An aspartate sits in a short loop between helical turns of the Acidisoma gamma-glutamylcyclotransferase, with an arginine on one side and a run of nonpolar residues on the other. This enzyme was the target for a ranked series of nanobody variants. All structures and effects on binding were computed rather than measured, and may be mistaken.

Target sequence: MLIFLYGSLRDPVLLGQIAGDPRLGRSLRPARLSGYARVHIGGWSARYASVVRQPGSLVEGFVARLTAPAKPRLIAYEGSSYEMHRVRALIDGQHRMVGIWMARAVTRRVWSDPTDLKRIRMERSSTRHA

Starting nanobody: EVQLVESGGGLVQPGGSLRLSCAASGFTFSDHFMSWVRQAPGKGLEWVATIYLSSRIKDYVDSVKGRFTISRDNAKKSLYLQMNSLRAEDTAVYYCAKHPEGTHPGEIDYRGQGTLVTVSS

A model of the two together, with the target as the first chain:
């Protein structure tokens, strides 16, 4: 029931909040995924992470133990753009089978569009001398 | 109301350094991912770096890795960008940017007015 985290959920505070269990964030362990590269999808304001097979490449990340109460919460956070896959990760010198959230191939291709789907509002954050 | 005020830009020679600051207010700073984005003259916006909630998890665009360091001080509600080994292509207006609470880190909802960095050879 281990999952490999390479994106925002590497953050132990966020992982604890999303999972509803701060102990999950504190349980993160360093891990490596050989033969993959981390990629960014989306435009300048919407950069989502995924991984793709790339021989010779390495993704550094973390593993956490996915508990039954946390699973539906993490599925909701990842949404329909991601699917769970099984991969072999290196943890403390040993290869272990782990789950990993990967963007679906269609969403990866669509989200390479440089046009952002959400607009950033310009806020008047200060008066500056001109 | 959300306010983001950048400072620390200026004129610098190639190989030089600058430290940008961003003062934030109007939201619970420690609950949000923060980013720097930049816009070179005549070009579109480019994502530079993101810092997450714990301050130890950070991501950078490849062109600045090893030269730039993003950091935050939650007690001072401040975001920083240390820029070393500056190059002419780093010339841009740099914007402090806020992410909404509880979403993926690629979404930005507010940015400041920016601070100009000019790297002149």
């Amino acid at each position: 029931m281990l999952i490999f985290l390479y994106g925002s959920l590497r953050d132990p505070v966020l992982l604890g909040q999303i999972a509803g269990d701060p102990r999950l964030g504190r349980s993160l362990r360093p891990a490596r995924l050989s033969g993959y590269a981390r990629v960014h999808i989306g435009g300048w304001s919407a950069r989502y992470a995924s991984v793709v097979r790339q021989p010779g490449s390495l993704v550094e990340g973390f593993v956490a133990r996915l508990t039954a109460p946390a699973k539906p919460r993490l599925i909701a956070y990842e949404g329909s753009s991601y699917e769970m896959h099984r991969v072999r990760a290196l943890i403390d010198g040993q290869h272990r089978m782990v789950g990993i959230w990967m963007a679906r191939a269609v969403t990866r291709r669509v989200w390479s569009d440089p046009t952002d789907l959400k607009r950033i509002r310009m806020e008047r954050s200060s008066t500056r001398h001109a | 109301e959300v306010q983001l005020v950048e400072s620390g830009g200026g004129l610098v020679q190639p190989g030089g350094s600058l430290r940008l600051s961003c003062a934030a207010s109007g939201f619970t700073f420690s609950d949000h991912f923060m980013s720097w984005v930049r816009q070179a003259p005549g070009k579109g916006l480019e994502w530079v770096a993101t810092i997450y909630l714990s301050s130890r998890i950070k991501d950078y665009v490849d062109s600045v890795k090893g030269r730039f360091t993003i950091s935050r001080d939650n007690a001072k509600k401040s975001l920083y960008l240390q820029m070393n080994s500056l190059r002419a292509e780093d010339t841009a207006v740099y914007y402090c940017a806020k992410h909404p609470e509880g979403t993926h880190p690629g979404e930005i909802d507010y940015r400041g007015q920016g601070t100009l960095v000019t790297v002149s050879s």

Numbering is sequential along each chain, with no antibody scheme. At the start, the nanobody's CDR2 loop lay against that aspartate, Asp11, while CDR3 reached target Arg47, Tyr77 and Arg121. Each variant was made from the running best, initially the starting nanobody.

## Variant 1

Leu53 to Asn was paired with Asp109 to Met. The leucine had rested on target Val13 and Leu14, with a backbone hydrogen bond to Asp11, and the aspartate had shared a backbone bond with target Arg121. Computed binding went down sharply, and no reliable pose emerged. A polar amide may have suited the nonpolar patch poorly, though either mutation could be responsible.

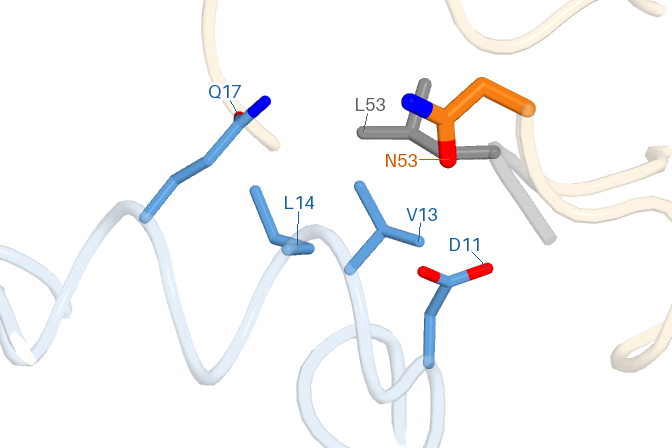
Leu53 to Asn, laid onto the earlier pose, with the old side chain gray, the new one orange and target Asp11, Val13 and Leu14 blue. These views use one predicted model apiece and draw its polar contacts as dashes; the text goes by what most predictions agree on, which may be fewer bonds.

## Variant 2

Ile57 to Gln came with Gly106 to Leu. The isoleucine had touched target Arg10 and Asp11, and the glycine had made backbone hydrogen bonds with target Ala46 and Arg47. The pair was predicted to diminish binding. Gln57 kept the same neighbours, while Leu106 leaned on Arg47 but lost the Ala46 bond, perhaps because leucine restricted the backbone.

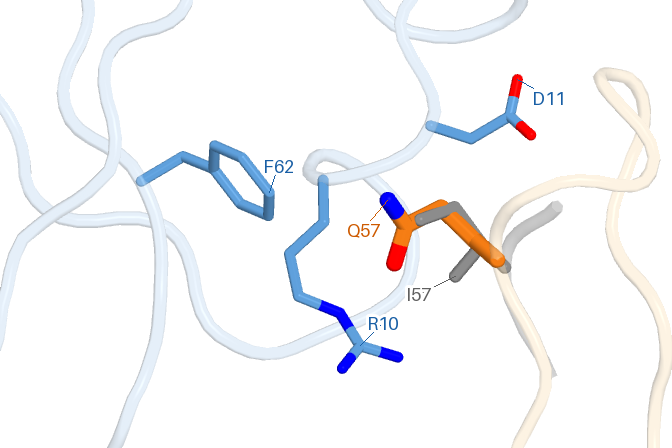
Ile57 to Gln beside target Arg10, Asp11 and Phe62.

## Variant 3

Glu107 to Tyr and Asp109 to Tyr replaced two CDR3 acids. The first had grazed target Ser45, Ala46 and Tyr48, and the second had bonded to target Arg121, backbone to backbone. Computed binding went down. Neither ring found a firm contact, and the nanobody shifted, separating its His104 from target Tyr48 and its Pro105 from target Ser8.

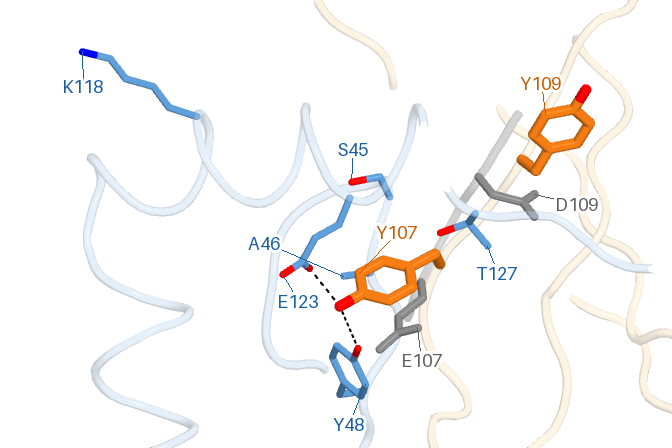
Glu107 to Tyr and Asp109 to Tyr, with target Ser45, Tyr48 and Glu123.

## Variant 4

Ile57 to Tyr, made alone, changed the CDR2 side chain lying against target Arg10 and Asp11. It was predicted to diminish binding greatly. The complex could not be placed with confidence, suggesting that the ring fitted poorly there.

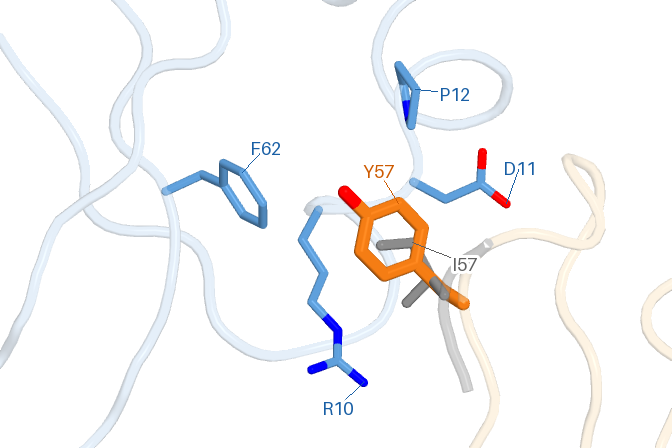
Ile57 to Tyr near target Arg10, Asp11 and Phe62.

## Variant 5

Ile57 to Thr, again beside target Arg10 and Asp11, accompanied His104 to Pro in CDR3. The histidine had contacted target Tyr48, Tyr77, Glu78 and Tyr82 and hydrogen-bonded to the Tyr77 backbone. Computed binding went up, making this the running best.

Thr57, branched like isoleucine but carrying a hydroxyl, kept the packing and added a hydrogen bond to Asp11. Pro104 touched only Tyr77, but may have stiffened its loop. Their contributions could not be separated.

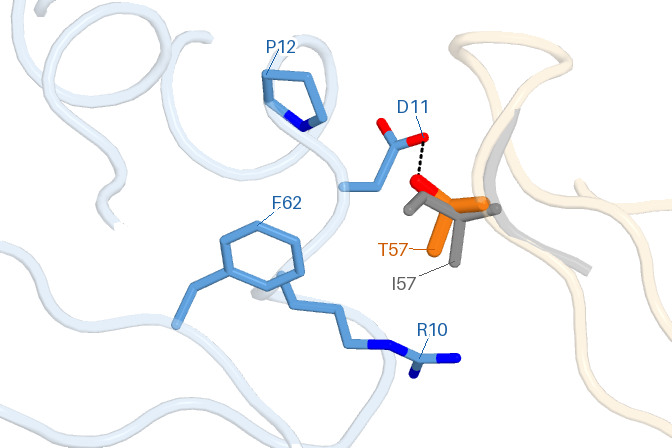
Ile57 to Thr with target Arg10, Asp11 and Pro12.

## Variant 6

Tyr52 to Asn and Tyr110 to Gly replaced a CDR2 ring lying on target Ser8 and Asp11 and a CDR3 ring lying on target Arg121. Computed binding went far down, leaving no dependable pose. Lost aromatic packing at either position was a plausible cause.

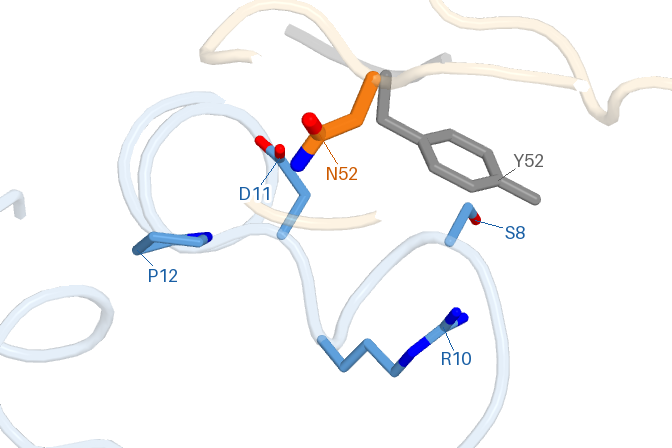
Tyr52 to Asn, overlaid on the earlier pose, with target Ser8, Arg10 and Asp11.

## Variant 7

Gly106 to Thr added a side chain where the running best only brushed target Ser45 and Arg47. Computed binding stayed about level, and the variant was set aside. Thr106 met target Tyr48 in a shifted pose, a gain possibly offset by the cost of rearranging.

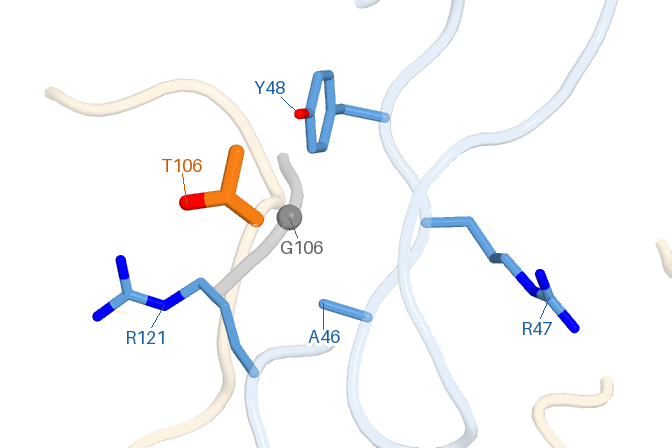
Gly106 to Thr among target Ala46, Arg47 and Tyr48.

## Variant 8

Gly106 to Thr returned with Glu107 to Arg, whose glutamate had lacked any steady target contact. Together they were predicted to boost binding, and both entered the running best.

Thr106 again met target Tyr48. As the pose moved, nanobody Pro105 left target Ser8 and formed a backbone hydrogen bond with target Arg47, while nanobody Ile108 formed one with target Ser45. Since threonine alone had changed little, Arg107 appeared to make the difference in this pairing. It only skimmed target Ser45 and Ala46, so it may have acted through loop shape.

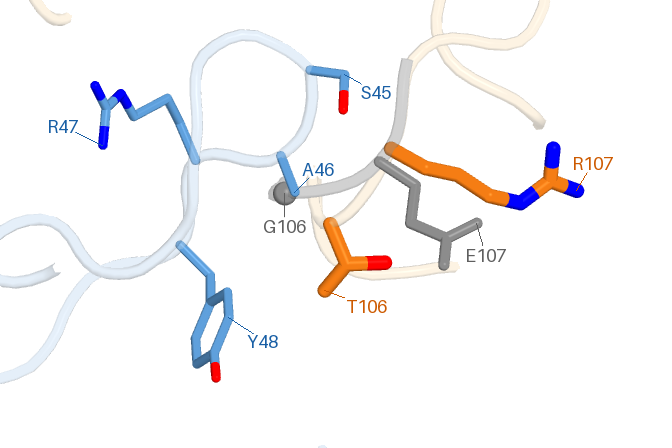
Gly106 to Thr and Glu107 to Arg along target Ser45, Ala46, Arg47 and Tyr48.

## Variant 9

Pro104 to His and Thr106 to Ser altered the residues resting on target Tyr77 and Tyr48, respectively. Computed binding went down. His104 hydrogen-bonded to target Tyr82 and Ser106 to the target Arg47 backbone, but backbone bonds from nanobody Thr103 to Tyr77 and nanobody Pro105 to Arg47 disappeared. A more flexible loop may have outweighed the new contacts.

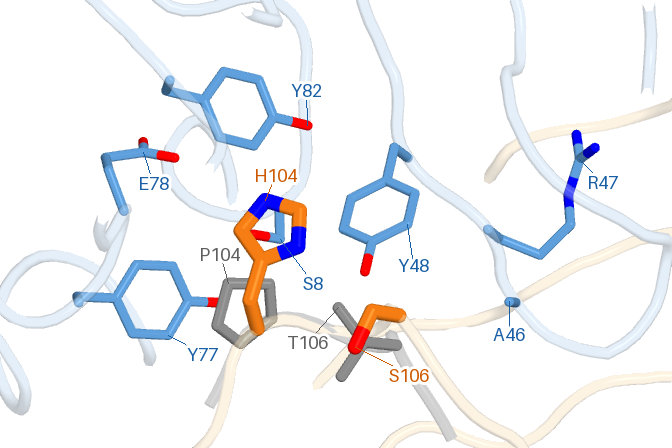
Pro104 to His and Thr106 to Ser, with target Arg47, Tyr48, Tyr77 and Tyr82.

## Variant 10

Arg107 to Lys kept the positive charge at a position in light contact with target Ser45 and Ala46. The swap was predicted to diminish binding. Lysine found no lasting partner, the pose moved, and nanobody Ile108 lost its bond to Ser45. Charge alone therefore seemed insufficient to explain arginine's advantage.

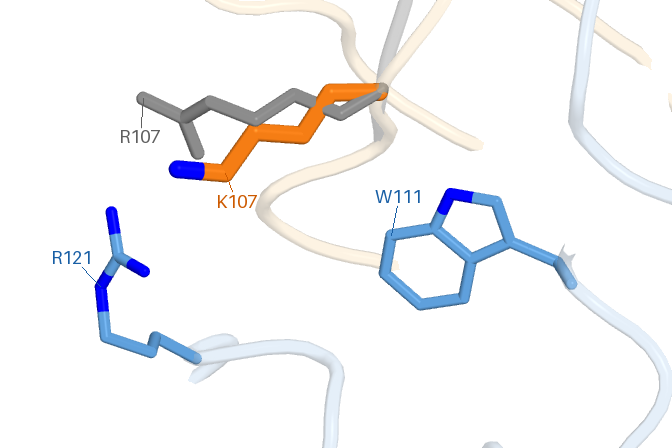
Arg107 to Lys, with the old binder laid onto the new pose, near target Trp111 and Arg121.

## Variant 11

Phe33 to Tyr in CDR1 was combined with Leu53 to Phe. The old residues had both touched target Leu14, along with Ser8 and Val13, respectively. Computed binding went down steeply.

Tyr33 left Ser8 and hydrogen-bonded to target Tyr77, which lost its bond to nanobody Thr103. Phe53 kept the leucine's contacts and also reached target Gln17. The new hydroxyl may have competed with CDR3, or the larger side chains may have crowded the helix.

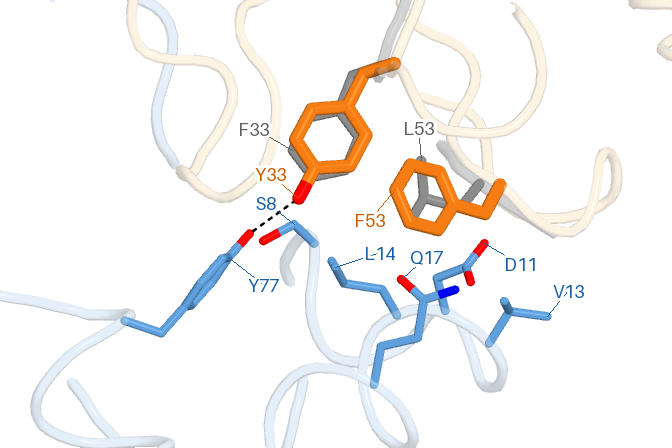
Phe33 to Tyr and Leu53 to Phe around target Val13, Leu14, Gln17 and Tyr77.

## Variant 12

Leu53 to Met and Thr57 to Tyr changed the residue covering target Val13 and Leu14 and the one whose hydroxyl lay by target Asp11. This combination was predicted to diminish binding severely, and gave no trustworthy pose. Tyrosine at 57 had done likewise alone, so methionine's share remained unknown.

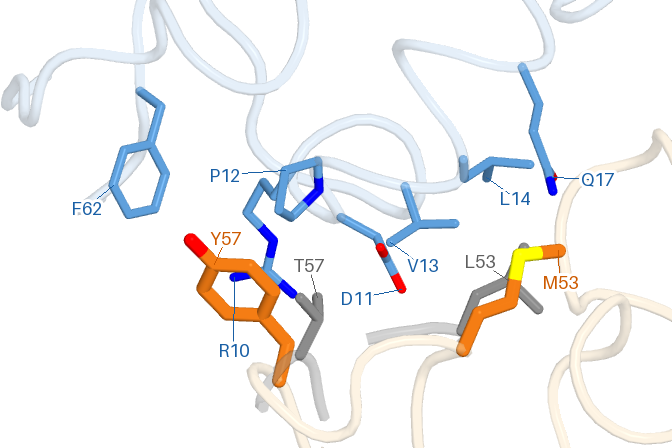
Leu53 to Met and Thr57 to Tyr, with target Arg10, Asp11, Val13 and Leu14.

## Variant 13

Ser54 to Arg came with Thr106 to Val. The serine had hydrogen-bonded to target Asp11 through both backbone and side chain, close against Pro12 and Val13, and the threonine had touched target Tyr48. Computed binding went down sharply, with no convincing pose. Despite its complementary charge, arginine was probably too long to replace serine, although valine may also have contributed.

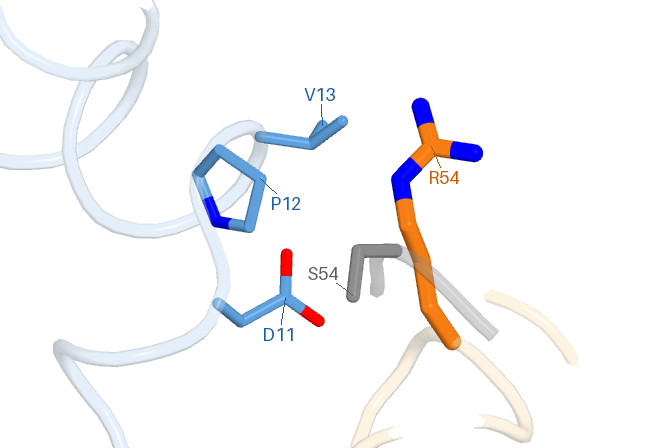
Ser54 to Arg facing target Asp11, Pro12 and Val13.

## Variant 14

Phe33 to Ile exchanged the ring on target Ser8 and Leu14 for a smaller, branched side chain. Computed binding went up, and this became the running best. Ile33 only grazed target Ser8, Leu14 and Tyr77. Nanobody Trp47 also left target Trp44, and nanobody Ile108 lost its bond to target Ser45. The contacts did not explain the gain.

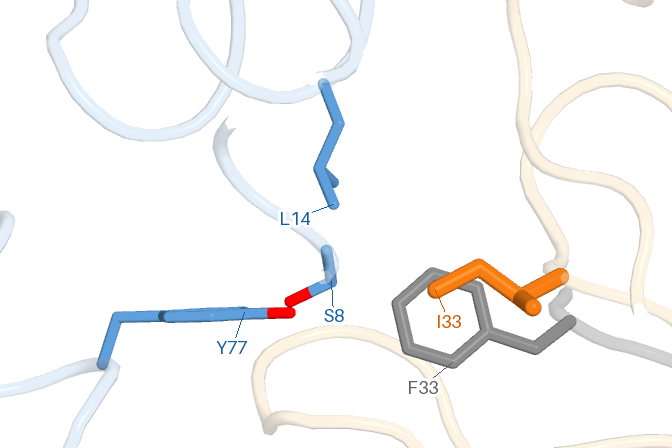
Phe33 to Ile near target Ser8, Leu14 and Tyr77.

## Variant 15

Thr57 to His was joined by Arg107 to Met. The threonine had bonded to target Asp11, and the arginine had lain loosely by target Ser45, Ala46 and Tyr48. The mutations were predicted to diminish binding. In a shifted pose, His57 hydrogen-bonded to target Arg10 and reached Phe62, while Met107 touched target Ile120. These contacts may have been a poor trade for the Asp11 bond.

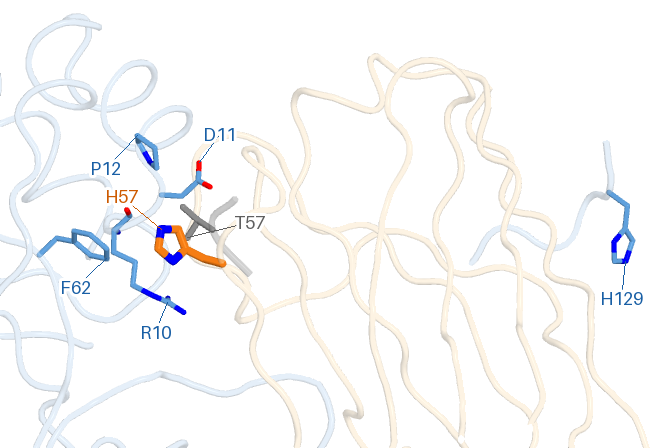
Thr57 to His beside target Arg10, Asp11 and Phe62.

## Variant 16

Thr57 to Trp changed only the residue against target Arg10 and Asp11. Computed binding went down. Trp57 bonded to the Arg10 backbone and touched target Phe62, but made no hydrogen bond to Asp11. Nanobody Lys58 lost its bond to Arg10, and nanobody Ser54 left target Pro12, suggesting that the ring displaced CDR2.

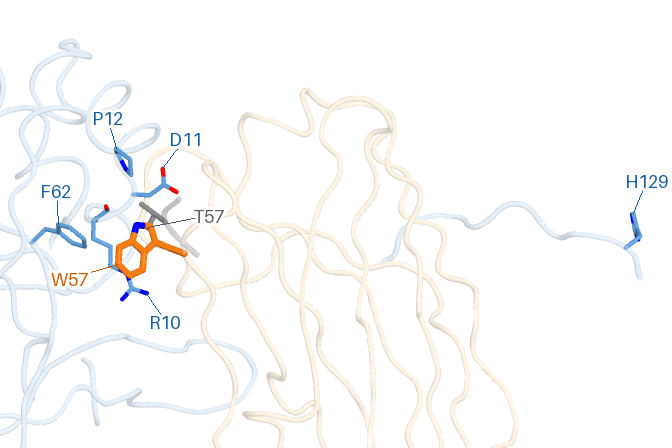
Thr57 to Trp with target Arg10, Asp11, Pro12 and Phe62.

## Variant 17

Thr57 to Leu and Pro104 to Met replaced a hydrogen-bond partner of target Asp11 and the ring on target Tyr77. They were predicted to diminish binding greatly. Leu57 packed without that bond, and Met104 spread across target Tyr77, Glu78 and Tyr82. The pose shifted, and nanobody Lys58 and Thr103 lost their backbone bonds to the target. Wider packing apparently could not replace the hydroxyl, the rigid proline, or both.

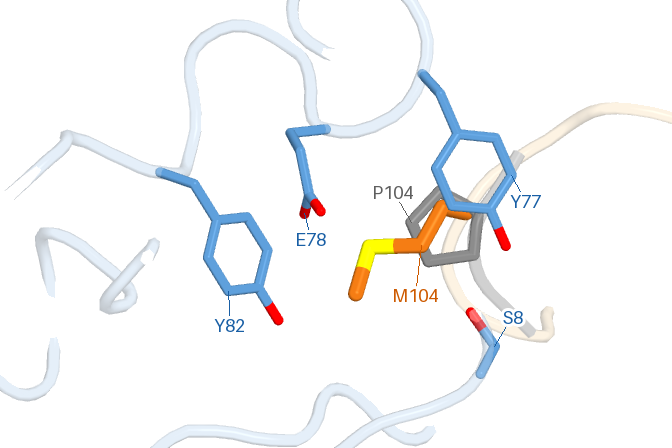
Pro104 to Met among target Tyr77, Glu78 and Tyr82.

## The overall best

Variant 14 ranked highest, with computed binding far above the start. It carried Phe33 to Ile, Ile57 to Thr, His104 to Pro, Gly106 to Thr and Glu107 to Arg.

Final nanobody: EVQLVESGGGLVQPGGSLRLSCAASGFTFSDHIMSWVRQAPGKGLEWVATIYLSSRTKDYVDSVKGRFTISRDNAKKSLYLQMNSLRAEDTAVYYCAKHPEGTPPTRIDYRGQGTLVTVSS

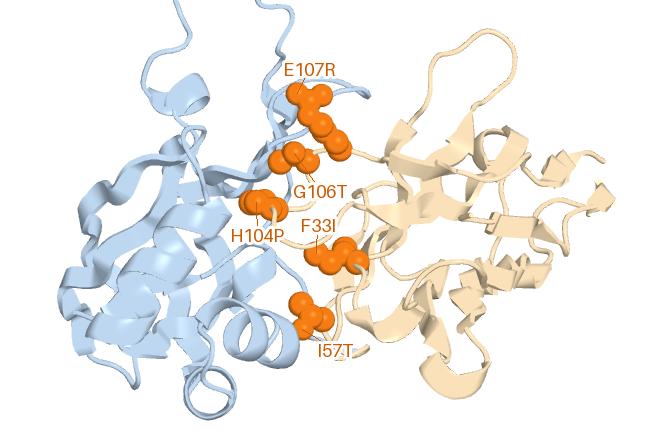
The final complex, with the target pale blue, the nanobody pale orange and side chains that differ from the start as orange spheres.

The predictions favored a binder that met target Asp11 with small hydroxyl side chains, Ser54 and Thr57. Around them, nanobody Tyr52 covered target Ser8, nanobody Leu53 covered target Val13 and Leu14, and nanobody Asp59 formed salt bridges with target Arg10 and Arg38.

In CDR3, they favored Pro104 on target Tyr77 and Thr106 on target Arg47 and Tyr48, supported by backbone hydrogen bonds and accompanied by Arg107. The nanobody's nonpolar Val37, Leu45 and Ile108 gathered around target Trp44, and isoleucine was preferred to phenylalanine at nanobody position 33.

The predictions argued most directly against aromatic rings at nanobody position 57 and lysine at 107. Paired mutations also cautioned against a long side chain at 54, replacing Tyr52 or Leu53, and trading Pro104 for a residue that merely touched more of the target.